User: The target is the biotin carboxyl carrier protein subunit of acetyl-CoA carboxylase from Candidatus Verstraetearchaeota.

Target sequence: MLSPITTVRSTTTATPVSTPTGVSGIPGSTTEVGGVIKAAMPGTVMSIKVKVGDVVKEGDVVLTLETMKMENPIKANKGGKIKEIKVQPGKFVNVGDPLIVIE

Starting antibody Fv, numbered sequentially along each chain (H: heavy, L: light, target residues unprefixed): VH: EVQLVESGGGLVKPGGSLKLSCTASGFTFSSAFMSWVRQTPEKRLEWVAFIIPDGSETYYPDTVKGRFTISRDNAENTLYLQMSSLKSEDTAIYYCARNHRVPFDYWGLGTTLTVSS VL: DIQMTQSPSSLSASLGGRVTITCKASQDIDKDVAWYQHKPGKGPRLLIHYASKLQPGIPSRFSGSGSGRDYSFSISNLEPEDVATYYCLQNYNGYSFGAGTKLELK

Predicted starting complex, target first:
């Protein structure tokens, strides 16, 4: 039986996200529960730089999109732990599509 | 018209190696995500490799990881699959496929690998 | 590992009829489902992606629906050219195909 793709996720430990402090010092108090990063423009996922369970900080690159034949970094909008990756390389996304959930 | 033409299949003994090729035309190959997908004798379809447009990242299921290598030559519009440590379970028709915005939107006709003693 | 359980394994139907094929995912896959037609001697042909989006050039008698774990694919007004094996695919995490459904006409 083919295994769906830990390879897509496991080969990309893109950031050493062990920060010495918690996320921004504000525990889950924003208006955006779970911290959902959404596509700001249409594009195709090129690479994913994180995996579920990684701890990131605001501004860390979490994936890249190809838009207008250019590779554009997509950055974490808050610090926290990657809860879910809703896309994989090769997936096309539209404006507003969820990409990554940070908790 | 998108065209994908596989070649290089054949008969190989267990433990052997073989390299498949796929030539592409009718689209901008260097901008495309590409895959290999195989059909087993039991008629099951199995994805086996995926490569991003510039070739810098590749992905495999656990069943072939470490034994198969996908690569591309964008100047020659050619996709490759290097297979080693072949097993009888690798016997299949191997398809070259494009992943352009949707999964596997065009496929070749396939090339057959038989792994037998 | 996301498994796609496709049903039935084969079916037989009359010209002009309607058939429905189902795939159940082992987890929620958020409509990341595609459907393929495969005829001997040819490569598979993509019919539908994202559960319900028909590819350009595919007749509207092909349709798909579903959400969560449960997905369906239907062919209405069956024609002789529809004799083929049909596969679902999930592309939510990696790529996994259903076992296929062989369609024959009576």
């Amino acid at each position: 039986m083919l295994s769906p793709i830990t390879t897509v996720r496991s080969t990309t430990t893109a950031t050493p996200v062990s920060t010495p402090t918690g996320v921004s010092g504000i525990p889950g108090s924003t208006t955006e529960v779970g911290g959902v990063i959404k596509a700001a423009m249409p594009g195709t996922v090129m690479s994913i730089k994180v995996k579920v369970g990684d701890v990131v900080k605001e501004g860390d690159v979490v994936l890249t999109l190809e838009t207008m034949k250019m590779e554009n970094p997509i950055k974490a909008n808050k610090g926290g732990k990657i809860k879910e990756i809703k896309v994989q390389p090769g997936k096309f996304v539209n404006v507003g599509d969820p990409l990554i959930v940070i908790e | 018209e998108v065209q994908l033409v596989e070649s290089g299949g054949g008969l190989v003994k267990p433990g052997g190696s073989l390299k498949l090729s796929c030539t592409a035309s009718g689209f901008t190959f260097s901008s495309a995500f590409m895959s290999w997908v195989r059909q087993t004798p039991e008629k099951r379809l199995e994805w086996v490799a995926f490569i991003i447009p510039d070739g810098s990242e590749t992905y495999y299921p656990d069943t072939v990881k470490g034994r198969f290598t996908i690569s591309r030559d964008n100047a020659e519009n050619t996709l490759y699959l290097q297979m080693s440590s072949l097993k009888s379970e690798d016997t299949a028709i191997y398809y070259c496929a494009r992943n352009h915005r949707v999964p596997f939107d065009y496929w070749g006709l396939g090339t057959t690998l038989t792994v037998s003693s | 590992d996301i498994q796609m359980t496709q049903s039935p394994s084969s079916l037989s139907a009359s010209l002009g009829g309607r058939v429905t094929i189902t795939c159940k995912a082992s987890q929620d896959i958020d409509k990341d489902v595609a459907w393929y037609q495969h005829k001997p001697g040819k490569g598979p042909r993509l019919l539908i992606h994202y559960a319900s989006k028909l590819q350009p050039g595919i007749p509207s008698r092909f349709s798909g629906s579903g959400s969560g774990r449960d997905y369906s694919f239907s062919i209405s007004n069956l024609e002789p050219e529809d004799v083929a094996t049909y596969y679902c695919l999930q592309n939510y995490n990696g790529y996994s195909f259903g076992a296929g459904t062989k369609l024959e006409l009576k």

Expert: All structures and binding effects here come from prediction, not measurement.

User: Tell me if L:N91D compromises binding.

Expert: No, predicted binding is intact. This CDR-L3 residue hydrogen-bonds to Q88 through the backbone, which either side chain allows. The pose shifts and L:Y92 loses its hydrogen bond to E84, at no evident net cost. The starting design remains the parent.

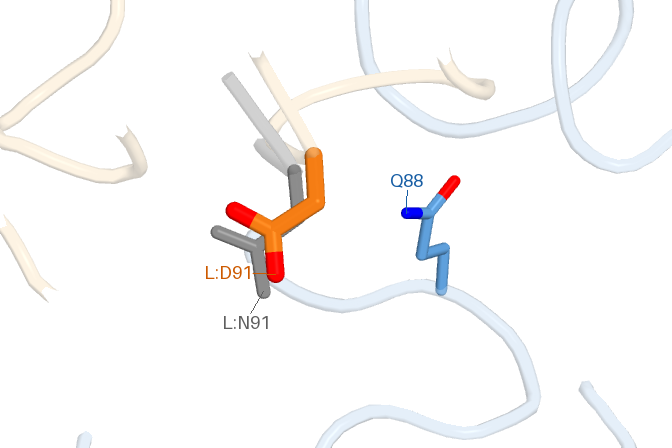
L:N91D near Q88, with the old side chain gray, the new one orange and target residues blue. Throughout, dashed lines are the polar contacts of just the one model drawn; the text follows the consensus of the predictions, so the two can differ.

User: Could you check whether H:I52Y/H:R101Y gives the target a stronger partner than the parent?

Expert: No, a weaker one is predicted. In CDR-H2, H:I52 only grazes M46, whereas tyrosine rests against M46 and P89 and hydrogen-bonds to the M46 backbone. In CDR-H3, H:Y101 keeps arginine's contact with F92. But the binder shifts, breaking the H:E57 salt bridge to K49 and the H:Y59 contact with P89, losses that may outweigh the gains.

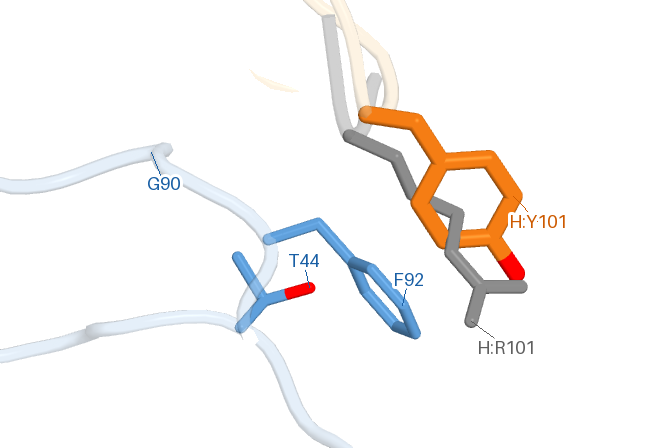
H:R101Y with T44, G90 and F92.

User: Does H:P53K/H:P103V improve or worsen binding?

Expert: Neither; it looks neutral in the prediction. Lysine in CDR-H2 keeps proline's contact with M46 and adds a salt bridge to E66. Neither H:P103 nor its replacement touches the target steadily, though neighboring H:V102 now meets Q88, G90 and K91. The extra contacts bring no clear benefit, so the parent stays.

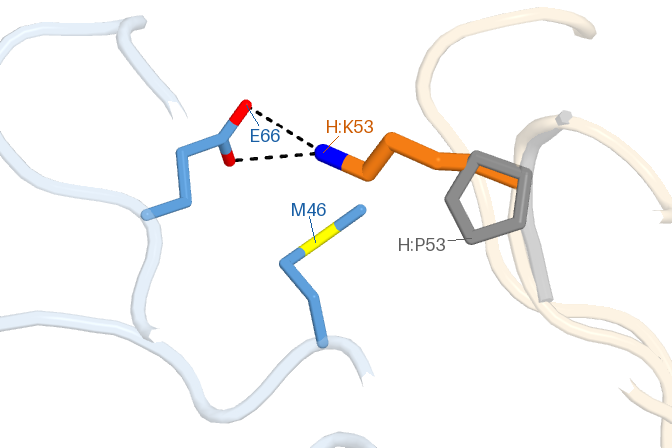
H:P53K with M46 and E66, the old binder overlaid on the new pose.

User: Is H:E57W/L:Y92I worse at binding than the parent?

Expert: Yes, it is predicted to be far worse, with no reliable placement on the target. Tryptophan cannot form H:E57's salt bridge to K49, and isoleucine lacks the hydroxyl for L:Y92's bond to E84. That bond seems dispensable in the first round, which casts some suspicion on the bulky tryptophan.

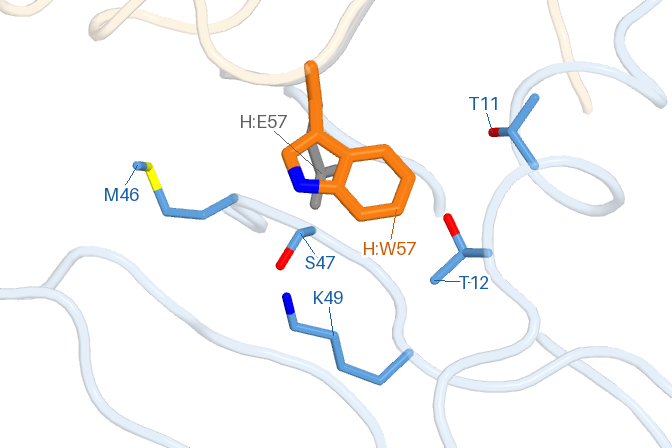
H:E57W overlaid on the parent's pose, near M46, S47 and K49.

User: Is L:Y92F worth pursuing?

Expert: Not for binding, which is predicted to be about unchanged. Removing the hydroxyl ends the bond to E84 and leaves the ring skimming Q88, while H:I52 settles against M46. Again, the E84 bond looks optional.

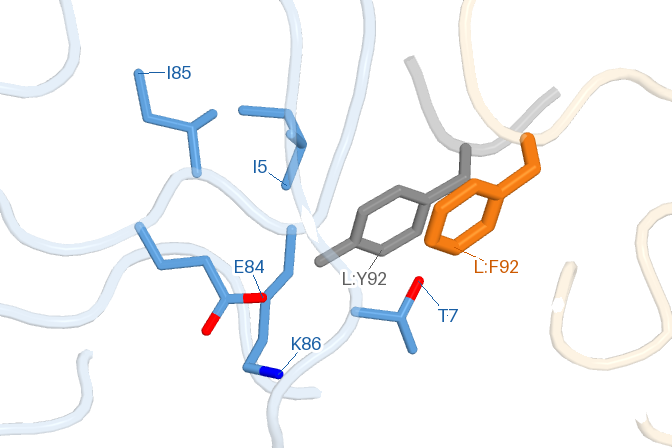
L:Y92F with I5, T7, E84, I85 and K86.

User: Tell me if L:Y92E/L:S96D compromises binding.

Expert: Yes, severely in the prediction, and no dependable pose emerges. L:Y92 bonds to E84 in the parent, while L:S96 has no steady contact. Glutamate near E84 could be repelled, but the added aspartate might instead disturb CDR-L3.

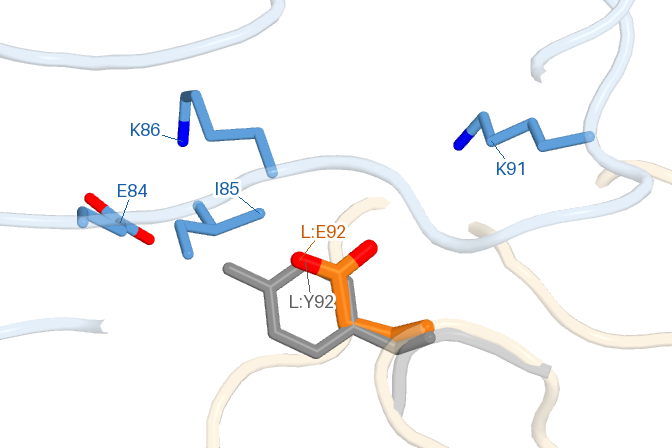
L:Y92E overlaid on the parent's pose, with E84, I85, K86 and K91.

User: Does H:Y59N/H:R101F give the target a stronger partner?

Expert: No, a far weaker one is expected, without a credible pose. Asparagine removes the ring that H:Y59 lays against V8 and P89, and phenylalanine replaces the flexible, charged arginine beside F92. Either could be responsible.

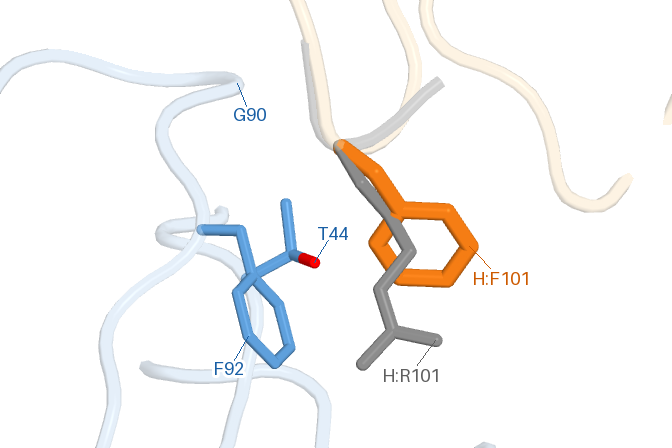
H:R101F overlaid on the parent's pose, with T44, G90 and F92.

User: Does H:P53I/L:N93E improve or worsen binding?

Expert: Neither, by prediction. Isoleucine keeps the nonpolar contact with M46 and also reaches E66. In CDR-L3, glutamate brushes I5, R9 and Q88 as asparagine does, plus T7, without forming a salt bridge. L:Y92 trades its E84 bond for a backbone bond to R9, and H:F50 and H:I52 gain contact with G90 and M46 respectively. The parent stays.

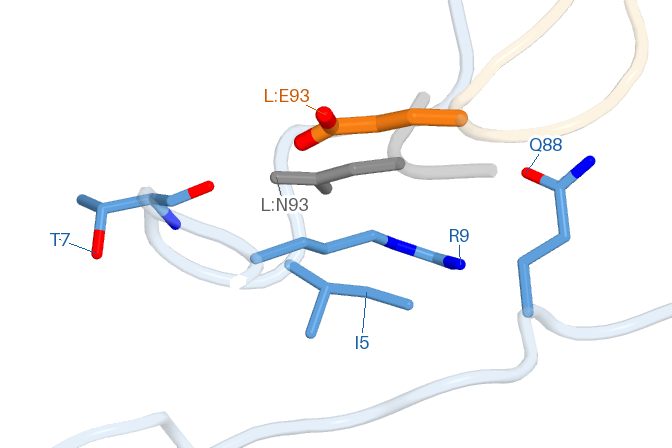
L:N93E with I5, T7, R9 and Q88.

User: Is L:D30S/L:N93I worse than the parent?

Expert: Yes, its predicted binding is worse. Neither L:D30 nor serine makes steady contact from CDR-L1. L:I93 presses against V8 and R9, more closely than asparagine, and the shifted pose lacks the E84 bond. Since that loss is tolerated elsewhere, the contacts don't explain the decline.

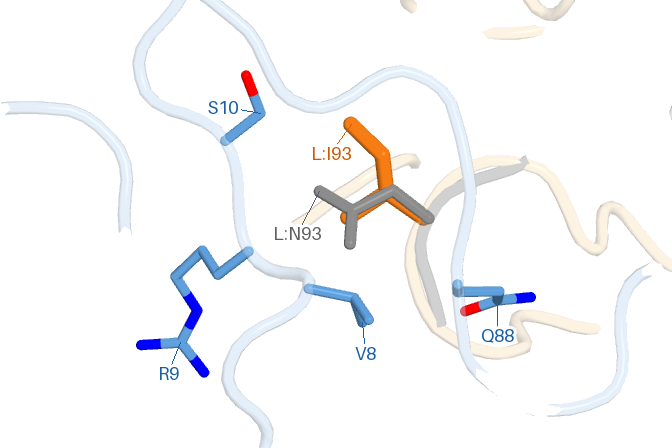
L:N93I with V8, R9, S10 and Q88, the old binder overlaid on the new pose.

User: Is H:N99Q worth pursuing?

Expert: Yes, it is predicted to bind better. H:N99 in CDR-H3 has no steady target contact, but glutamine, one methylene longer, hydrogen-bonds to the G90 backbone. That added reach probably explains the gain, even though the pose shifts and the E84 bond goes. This becomes the parent.

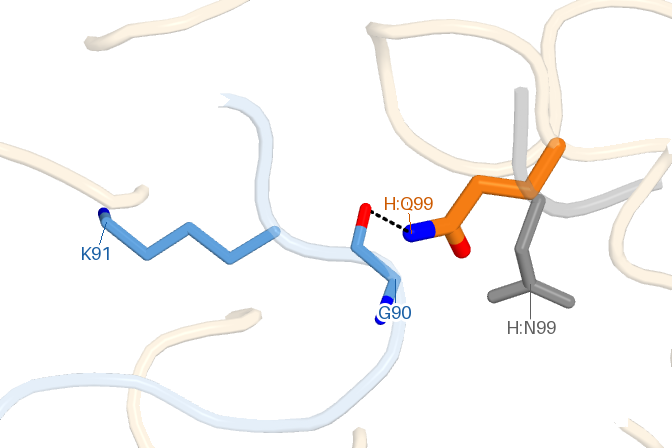
H:N99Q with G90 and K91.

User: Tell me if H:P53K compromises binding on this parent.

Expert: Yes, predicted binding weakens. Lysine again forms a salt bridge with E66, but now gives up M46, and H:E57 loses its contact with S47. The earlier, neutral lysine variant keeps M46, suggesting that the salt bridge is a poor substitute for that nonpolar contact.

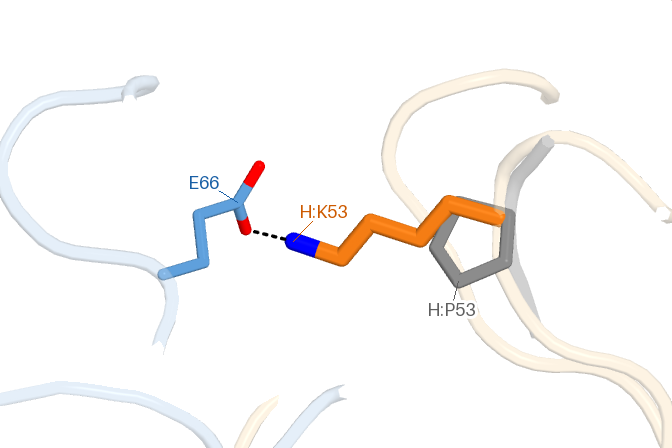
H:P53K with E66, the old binder overlaid on the new pose.

User: Does L:N91D/L:G94L give the target a stronger partner?

Expert: Yes, a stronger one is predicted, and both changes are carried forward. Both positions keep their backbone hydrogen bonds to Q88, so no new contact explains the gain. Replacing glycine may steady CDR-L3. L:N91D alone is neutral on the starting design, but that cannot settle its role here.

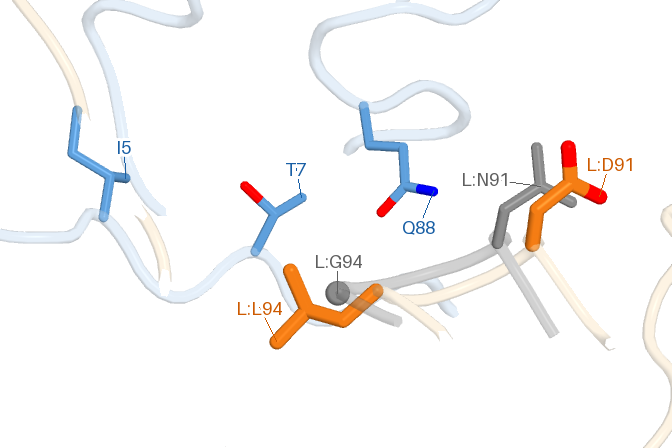
L:N91D/L:G94L with I5, T7 and Q88.

User: Does H:F50R/H:R101I improve or worsen binding?

Expert: It greatly worsens predicted binding, leaving no trustworthy pose. In CDR-H2, H:F50 lies against P89, a typical pairing of an aromatic ring with proline, and arginine puts a charge there. Isoleucine may also be too short to replace H:R101 against F92.

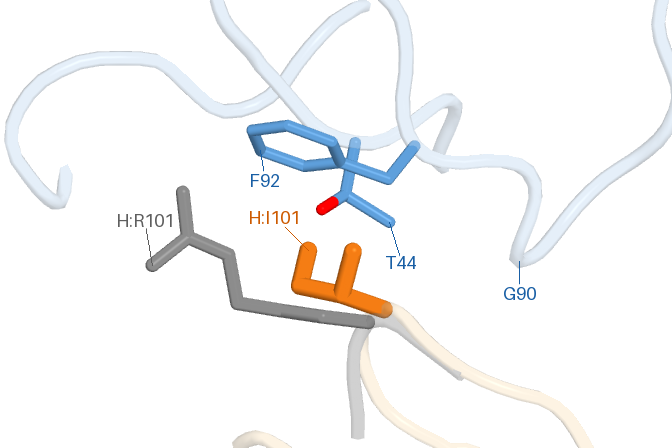
H:R101I overlaid on the parent's pose, with T44, G90 and F92.

User: Is H:T58S/L:Y92Q worse than the parent?

Expert: No, it is predicted to be equivalent. Serine drops H:T58's faint contact with target residue L2. In this parent, L:Y92 leans on R9 and bonds to it through the backbone, whereas glutamine only grazes Q88. H:E57 also leaves S47. These contacts seem expendable, and the parent stays.

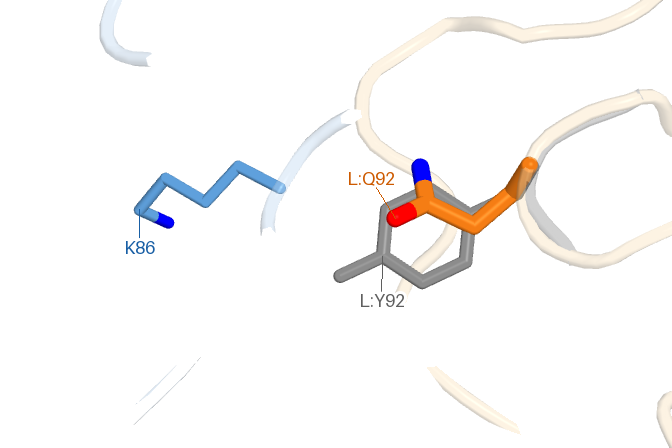
L:Y92Q with K86, the old binder overlaid on the new pose.

User: Is H:F50W/L:D91N worth pursuing?

Expert: No, it is expected to bind far worse. Tryptophan keeps P89 and adds G90, while the restored asparagine retains the backbone bond to Q88. The pose shifts, perhaps to accommodate the larger ring, but losing the aspartate may matter too. The contacts don't decide it.

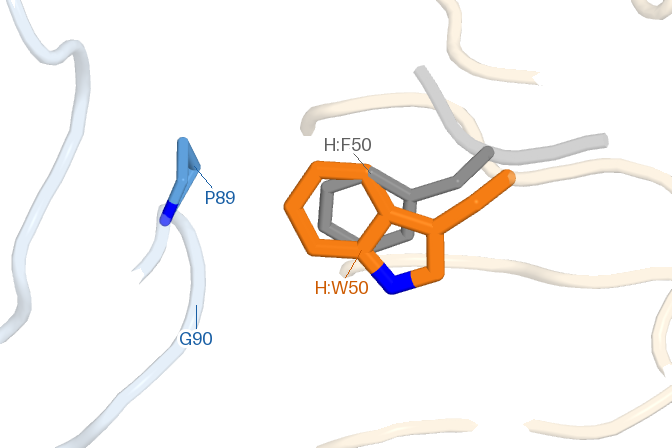
H:F50W with P89 and G90.

User: Tell me if H:F50N/H:G55N compromises binding.

Expert: Yes, the predicted loss is large. The small, polar H:N50 no longer holds P89, a plausible cause. H:G55 has no steady contact before or after the change, though replacing glycine could strain CDR-H2. H:E57 also moves from S47 to target residue L2.

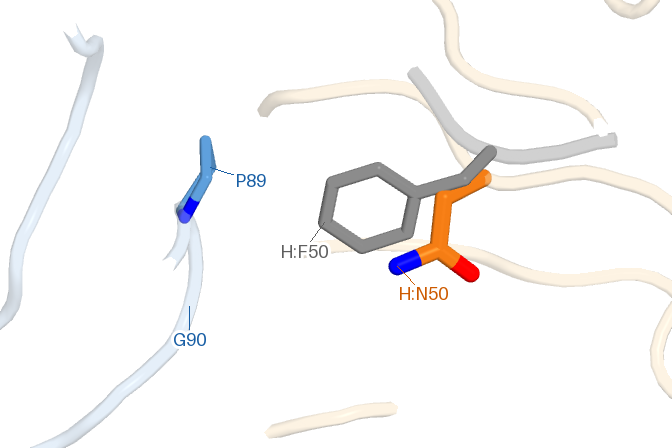
H:F50N with P89 and G90.

User: Does H:I52L/L:D28N give the target a stronger partner?

Expert: Yes, a stronger one is predicted, and it becomes the parent. Leucine skims M46, S47 and P89 just as isoleucine does, and neither L:D28 nor asparagine makes steady contact from CDR-L1. However, H:E57 now hydrogen-bonds to S47 instead of merely resting against it. Leucine's different branching may allow this, though neither change is tested alone.

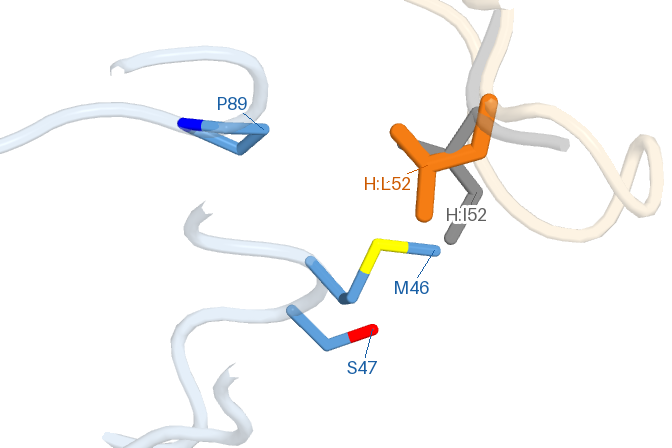
H:I52L with M46, S47 and P89.

User: Which design is best overall?

Expert: The one carrying H:I52L/H:N99Q/L:D28N/L:N91D/L:G94L. It is predicted to bind far better than the start, with a confidently modelled interface.

Final sequence: VH: EVQLVESGGGLVKPGGSLKLSCTASGFTFSSAFMSWVRQTPEKRLEWVAFILPDGSETYYPDTVKGRFTISRDNAENTLYLQMSSLKSEDTAIYYCARQHRVPFDYWGLGTTLTVSS VL: DIQMTQSPSSLSASLGGRVTITCKASQNIDKDVAWYQHKPGKGPRLLIHYASKLQPGIPSRFSGSGSGRDYSFSISNLEPEDVATYYCLQDYNLYSFGAGTKLELK

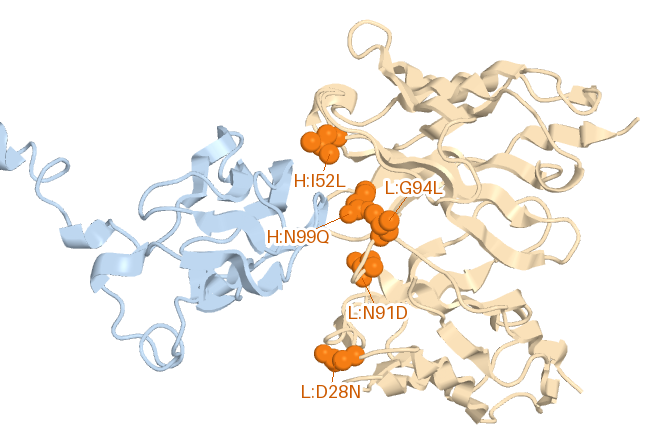
The final complex, with the target pale blue, the binder pale orange and the changed side chains as orange spheres.

User: What does this target want from a binder?

Expert: The predictions favor nonpolar cover over T44, M46 and P89, with polar anchors along Q88 to K91. H:F33 covers T44, M46 and G90, H:P53 meets M46, and the rings of H:F50 and H:Y59 hold P89. H:R101 lies against F92, and acidic L:D32 pairs with K91, although H:F33 and L:D32 are never varied.

The clearest single gain is glutamine at H:99, long enough to reach the G90 backbone. The best design also has L:D91 and L:L94 bonding to Q88 through the backbone, and H:L52 near an H:E57 that bonds to S47.

The predictions argue against replacing H:F50 or H:R101, since every such variant fares worse, albeit always alongside another change. The same caveat applies to losing the H:Y59 ring, tryptophan at H:57 and extra acids at L:92 and L:96. They favor keeping M46 covered over reaching for E66, and put little value on the bond to E84.